# Shaping a minibinder for the mini-circle protein

The mini-circle protein from Microbacteriaceae poses a problem of mixed chemistry. Its loops and helices present tryptophan and proline rings close to acidic and basic groups, so a binder must cover nonpolar surface while accommodating nearby charges.

The target, possibly one domain of the full protein, is: MTIPKDLLLATLGAQRRRVLDTLDGLPTEALTRSAVPSGWSPLGMVRHLTLDVERFWFQGVVAGEALDLPTDDEVWHPSPFPSRRQILDDHEAAAARSDRIIESTALDARPSSRALALYPWAPDRSLLETVLHVITETATHAGHLDVGRELVDGHQHLVLTEFTDGS

The starting 66-residue minibinder is: MISEIGLYRRLKKNRKFRKRLRRIERRQRRLRRKGRGYSEEAIRRYYSSIYNLLEEFLRERGIILF

Predicted starting complex, target first:
Amino acid sequence: MTIPKDLLLATLGAQRRRVLDTLDGLPTEALTRSAVPSGWSPLGMVRHLTLDVERFWFQGVVAGEALDLPTDDEVWHPSPFPSRRQILDDHEAAAARSDRIIESTALDARPSSRALALYPWAPDRSLLETVLHVITETATHAGHLDVGRELVDGHQHLVLTEFTDGS
Amino acid sequence: MISEIGLYRRLKKNRKFRKRLRRIERRQRRLRRKGRGYSEEAIRRYYSSIYNLLEEFLRERGIILF
């Protein structure tokens, strides 16, 4: 039995698209400010998904690269805040790199011992388990962004009031 | 929101966690002084012990890593 990588890549890609769609139509000031008590902004969340999720799990843990890991403040509250374009371009580049690593690595491959030494807070798990973890985290944060968007301007992404398919 | 490395860094400041971590580190050093602990499997066991300790402390606090 073979688990197709194209299904995993498509599923992760769909969650990434869902994240980005929550940003459409928001003015710049809403993208860098928080509408929630926990203090995250929409662009801060995209930076988190780029730096702590895409880069960390695939470039760091799976590929074994020694990363210069930012602090939580540097991820969520950079000063100055990079532009929307730069943040979205960085996310796109990280996602493309992730997809190449997934495509070139066996699903049952585990991190090298070097990767485990670099990142002792990461488990010794297969690529498949790592991809499922990233899908789960990305989808969870897409849900956070959906609620955050509703708090800002009332937009209800993928709620029952947003249906109708012409097909 | 706090990342996995942020959680690990905070736990390394916890006295009980540090004591348990030092015990794991000392065991590895003793193995190496005896000419053991250099194989790929031994290295994986060492780092798995550290991760399992982290998971134990987070689970006790109701924190589940993704």

All structures and binding effects here are computational predictions, not experimental measurements.

Initially, the binder's third helix lays Y47, Y51 and L54 along the target's L116 to P123 stretch, while its R44 pairs with target D124. Binder I5 and Y8, in the first helix, also meet target W121, and both chain ends make contact. Each variant is made from the running best and compared with it. Mutated positions always belong to the binder.

## E to P at position 41

Changing E to P at position 41 is predicted to leave binding about the same. Neither residue in the third helix makes steady target contact. Proline often disrupts helices, but may be tolerated this near the helix's start. The starting design remains the running best.

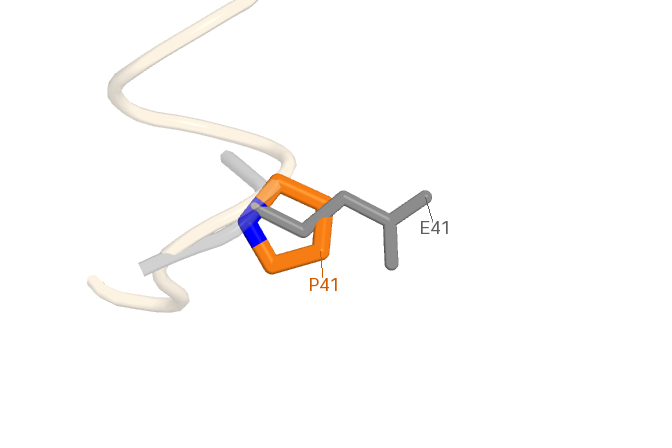
E to P at position 41, with the old side chain gray and the new one orange; target residues, blue in these close-ups, are too distant to appear. The close-ups each come from a single predicted structure, whose polar contacts are dashed; some don't hold up in repeat predictions, and the text doesn't count them.

## E to K at position 40 and R to H at position 44

Together, E to K at position 40 and R to H at position 44 are predicted to weaken binding greatly. E40 originally hydrogen-bonds to target S113. R44 forms a salt bridge with target D124, hydrogen-bonds to the P111 backbone and packs against L116. Shorter, mostly neutral histidine seems a poor substitute, but the variant cannot be placed reliably and the two effects cannot be separated. Both mutations are dropped.

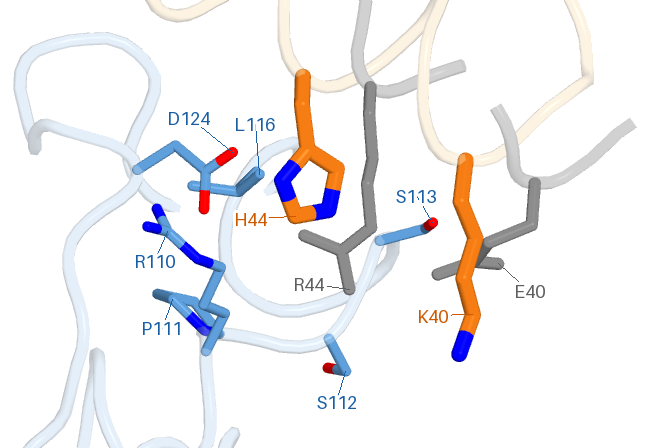
E to K at position 40 and R to H at position 44, near target R110, P111, S113, L116 and D124.

## E to H at position 4

With E to H at position 4, predicted binding is essentially unchanged. In the first helix, E4 lies near the like charge of target E137, whereas histidine rests against target W57. This apparently sensible exchange brings no clear benefit and is not kept.

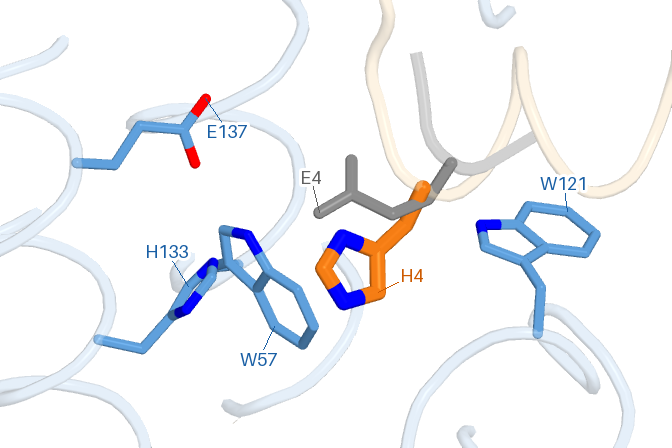
E to H at position 4, near target W57, W121, H133 and E137.

## E to D at position 4 and L to A at position 58

Combining E to D at position 4 with L to A at position 58 is predicted to strengthen binding. The shorter D4 no longer crowds target E137 and only grazes W57 and W121. Position 58, in the third helix, has no steady contact before or after.

Meanwhile, binder F66 trades its backbone hydrogen bond with target H133 for one with R125, and gains packing against R125 and E129. This rearrangement may explain the improvement, though neither mutation can be credited alone. Both enter the running best.

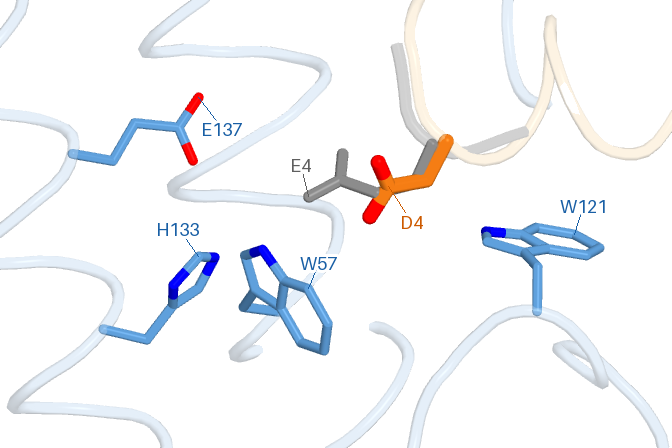
E to D at position 4, near target W57, W121, H133 and E137.

## F to L at position 66

Replacing F with L at position 66 is predicted to weaken binding. The terminal phenylalanine nestles among target W57, P123, R125, E129, T130 and H133. Leucine makes only a backbone hydrogen bond to H133, and binder E40 loses its bond to target S113. A broad ring seems to fill this site better, so F66 stays.

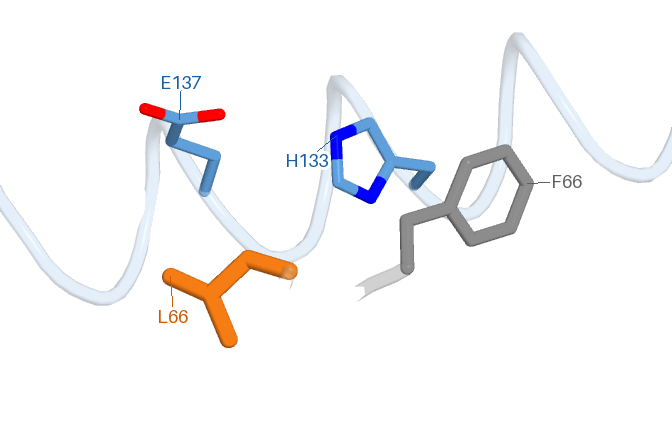
F to L at position 66, with the old binder overlaid on the new pose, near target H133 and E137.

## Y to F at position 47 and Y to L at position 51

The pairing of Y to F at position 47 and Y to L at position 51 is predicted to weaken binding sharply. Y47 normally covers target L116, A117 and P120, while Y51 covers W121, A122 and P123. The variant loses both hydroxyls and one ring, and has no dependable modelled position. Either mutation could be responsible, and neither is kept.

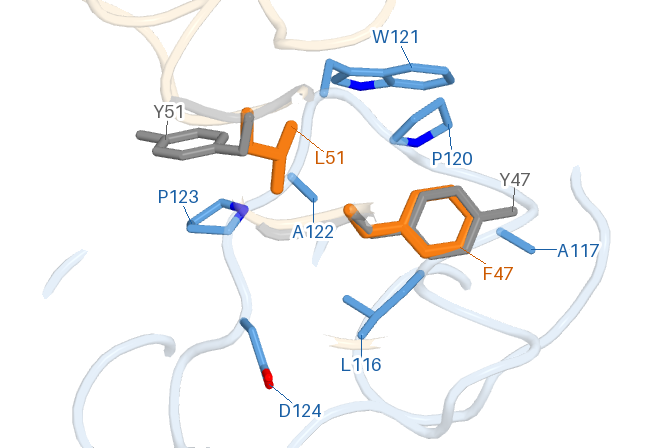
Y to F at position 47 and Y to L at position 51, overlaid on the earlier pose beside target L116, A117 and P120 to D124.

## Y to R at position 47

Changing Y to R at position 47 is predicted to weaken binding severely. The tyrosine's partners, target L116, A117 and P120, are nonpolar and offer little compensation for burying a charge. That mismatch is a plausible cause, although the variant's placement is too uncertain to confirm it. Y47 stays.

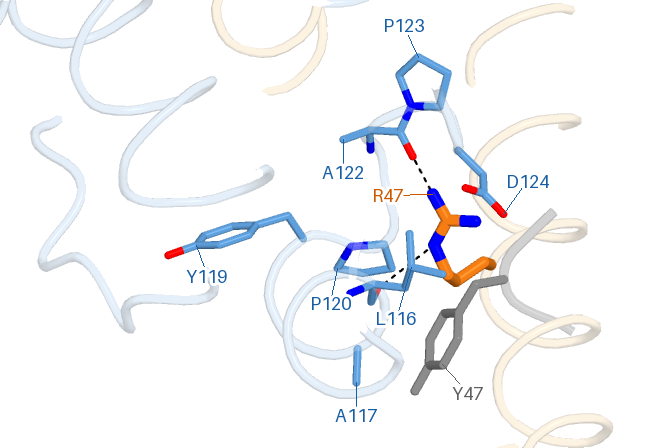
Y to R at position 47, near target L116, A117, P120 and D124.

## E to H at position 40 and F to A at position 66

Binding is predicted to weaken greatly with E to H at position 40 and F to A at position 66. These remove the carboxylate that bonds to target S113 and the ring lodged between target W57, P123 and their neighbors. No reliable arrangement emerges. Losing the ring fits the leucine result, but position 40 may contribute. The running best stands.

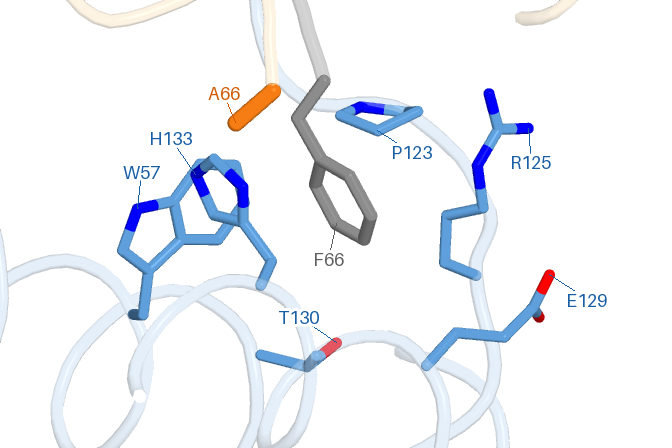
F to A at position 66, overlaid on the earlier pose among target W57, P123, R125, E129, T130 and H133.

## L to F at position 54

Substituting F for L at position 54 is predicted to strengthen binding. Both residues pack against target W121 from the third helix. Since the partner is unchanged, the gain probably reflects fit, with a flat aromatic ring offering the tryptophan more surface. F54 joins the running best.

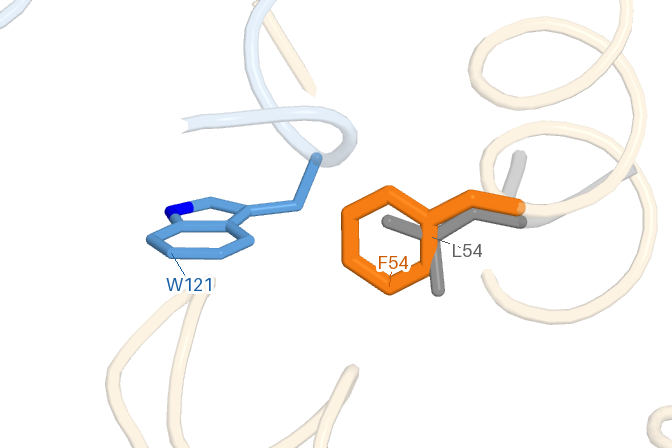
L to F at position 54, beside target W121.

## I to A at position 5

Trimming I to A at position 5 is predicted to strengthen binding. Isoleucine touches target L69 and W121, whereas alanine keeps only W121, and binder E40 loses its bond to target S113. These losses do not explain the gain. Perhaps alanine relieves crowding or stabilizes the first helix. A5 is carried forward.

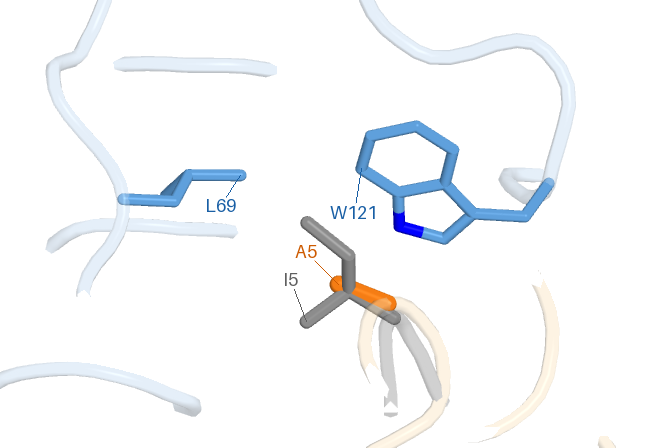
I to A at position 5, near target L69 and W121.

## Y to V at position 51

Changing Y to V at position 51 is predicted to weaken binding drastically, leaving the binder's placement uncertain. Tyrosine spans the target loop at W121, A122 and P123. Short, branched valine probably cannot cover that surface, and it also suits helices less well. Y51 is retained.

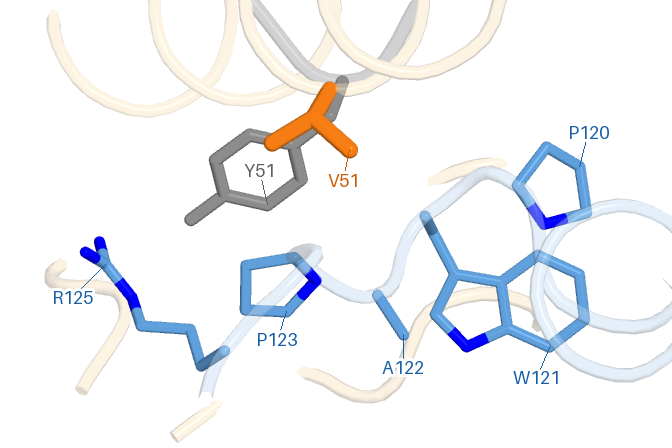
Y to V at position 51, overlaid on the earlier pose beside target P120 to P123 and R125.

## F to Y at position 54 and F to V at position 66

Introducing F to Y at position 54 with F to V at position 66 is predicted to weaken binding. Y54 still packs against target W121. V66 keeps the backbone hydrogen bond to target R125 but loses the ring's packing.

New contacts do not compensate: binder D4 packs against target W121, and binder R9 hydrogen-bonds to the target backbone at L69 and P70. The lost ring is the likelier cause, though the added hydroxyl is not tested alone. Both mutations are discarded.

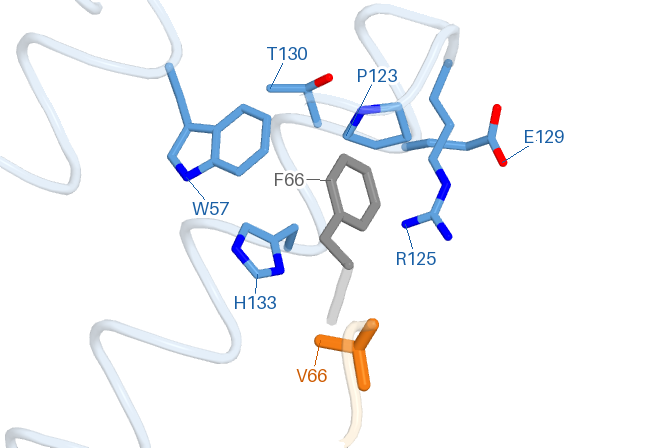
F to V at position 66, among target W57, P123, R125, E129, T130 and H133.

## R to H at position 9 and R to Q at position 44

The variant with R to H at position 9 and R to Q at position 44 is predicted to weaken binding substantially. Position 9, in the first helix, merely shifts from brushing target L69, P70 and T71 to brushing W121. Neutral Q44 only skims target D124, losing the salt bridge, the P111 hydrogen bond and the L116 packing. Those losses suggest position 44 matters more, without isolating it. Both arginines stay.

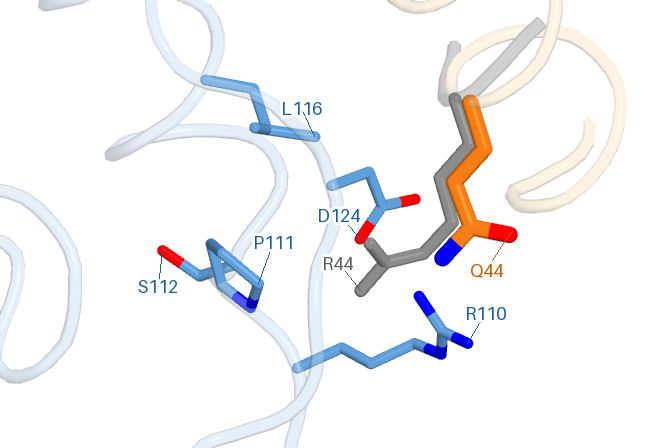
R to Q at position 44, near target R110, P111, L116 and D124.

## Y to L at position 51

On its own, Y to L at position 51 is predicted to weaken binding greatly, again without a trustworthy placement. Like valine, leucine is hydrophobic but lacks a flat ring to lay across target W121, A122 and P123. This mutation could account for the earlier result at positions 47 and 51, leaving F47 unresolved. The running best is unchanged.

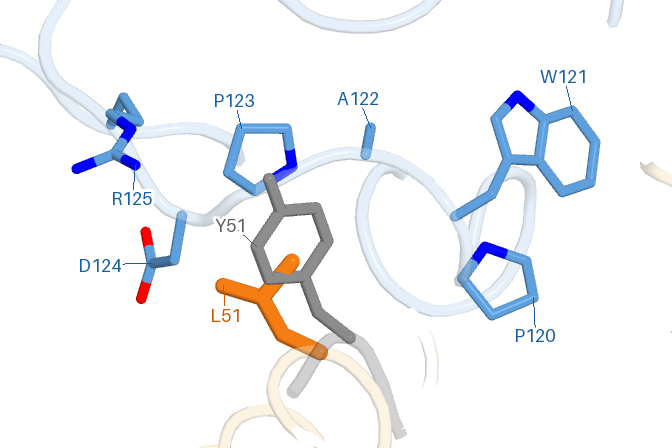
Y to L at position 51, overlaid on the earlier pose beside target P120 to R125.

## F to L at position 54

Reverting F to L at position 54 is predicted to weaken binding. Leucine still reaches target W121, but the preference for phenylalanine holds with A5 present. This supports the inference that an aromatic face fits the tryptophan better. F54 remains.

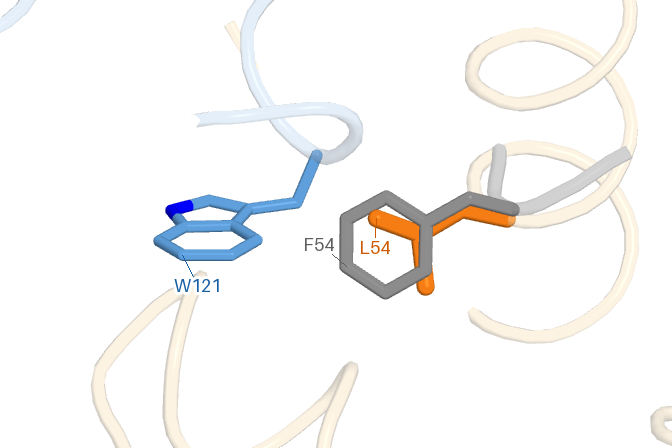
F to L at position 54, beside target W121.

## R to G at position 44

Changing R to G at position 44 is predicted to weaken binding markedly. Glycine makes no steady contact, giving up target D124, P111 and L116, and may also loosen the helix. This single mutation shows arginine's modelled value despite the like charge of nearby target R110. R44 is kept.

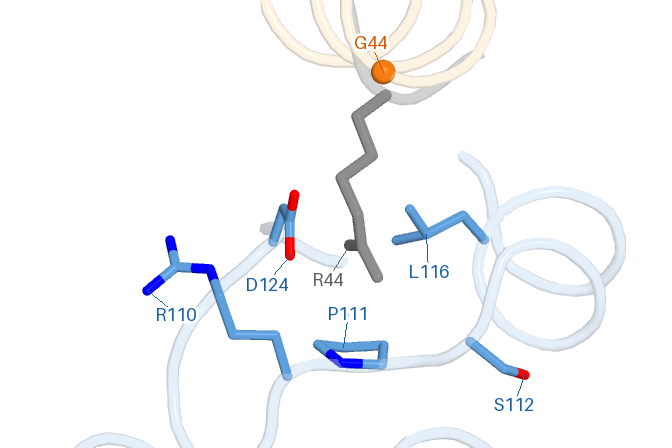
R to G at position 44, near target R110, P111, L116 and D124.

## I to V at position 43

Shortening I to V at position 43 has little predicted effect on binding. Both side chains barely reach target S113 from the third helix, so the missing carbon probably matters little. Binder M1 also loses contact with target W40, at no evident cost. I43 stays.

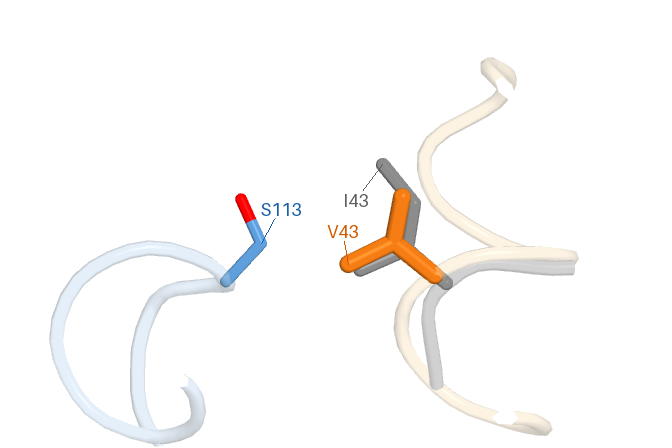
I to V at position 43, beside target S113.

## Y to F at position 38

Exchanging Y for F at position 38 is predicted to leave binding much as it is. Neither residue in this binder loop steadily contacts the target, so the hydroxyl has no apparent interface role. The mutation is not adopted.

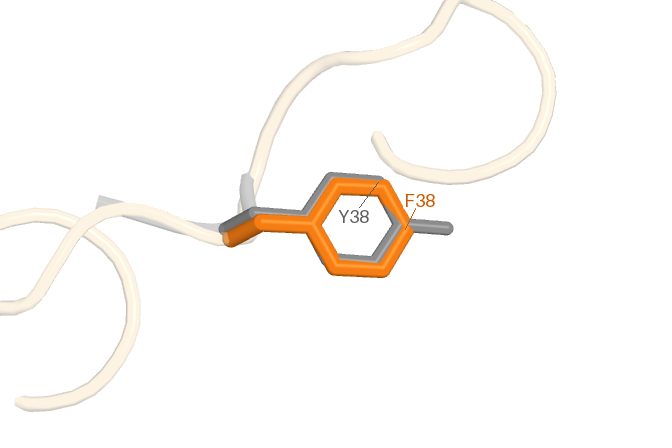
Y to F at position 38, with no target residue close enough to show.

## Y to G at position 47

Replacing Y with G at position 47 is predicted to weaken binding. Packing against target L116 and A117 gives way to a faint touch on P120. Binder M1, E40 and I50 gain contacts with target H141, S113 and P120, respectively, without making up the difference. The penalty is milder than arginine's earlier one, suggesting that this patch tolerates a gap better than a bulky charge. Y47 is retained.

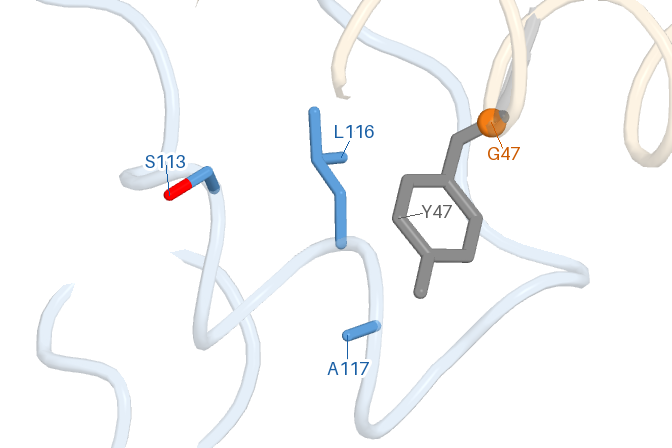
Y to G at position 47, near target S113, L116 and A117.

## The resulting design

The best design overall carries E to D at position 4, I to A at position 5, L to F at position 54 and L to A at position 58. It is predicted to bind far more strongly than the starting design, and its interface is modelled with confidence.

Its sequence is: MISDAGLYRRLKKNRKFRKRLRRIERRQRRLRRKGRGYSEEAIRRYYSSIYNLFEEFARERGIILF

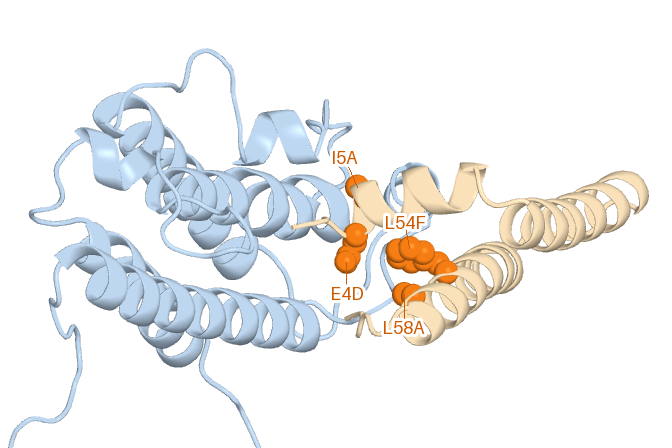
The final complex, with the target pale blue, the binder pale orange and the side chains that differ from the start as orange spheres.

## What this target wants from a binder

The predictions favor aromatic coverage of the target's W121 loop, with tyrosine at binder position 51 and phenylalanine at 54. They also favor tyrosine at 47 against target L116 and A117, phenylalanine at 66 among target W57, P123, R125 and H133, and a long, positive arginine at 44 reaching target D124 and the P111 backbone.

Beside target W121, small alanine is preferred to isoleucine at binder position 5, while D4 and A58 are supported only as a pair. Binder M1, S3 and Y8 contact target W76, D72 and W121, respectively, but their alternatives are untested. Positions 38, 41 and 43 tolerate the changes tried.

The predictions argue against aliphatic replacements for the rings at 51, 54 and 66, arginine or glycine at 47, and loss of the arginine at 44.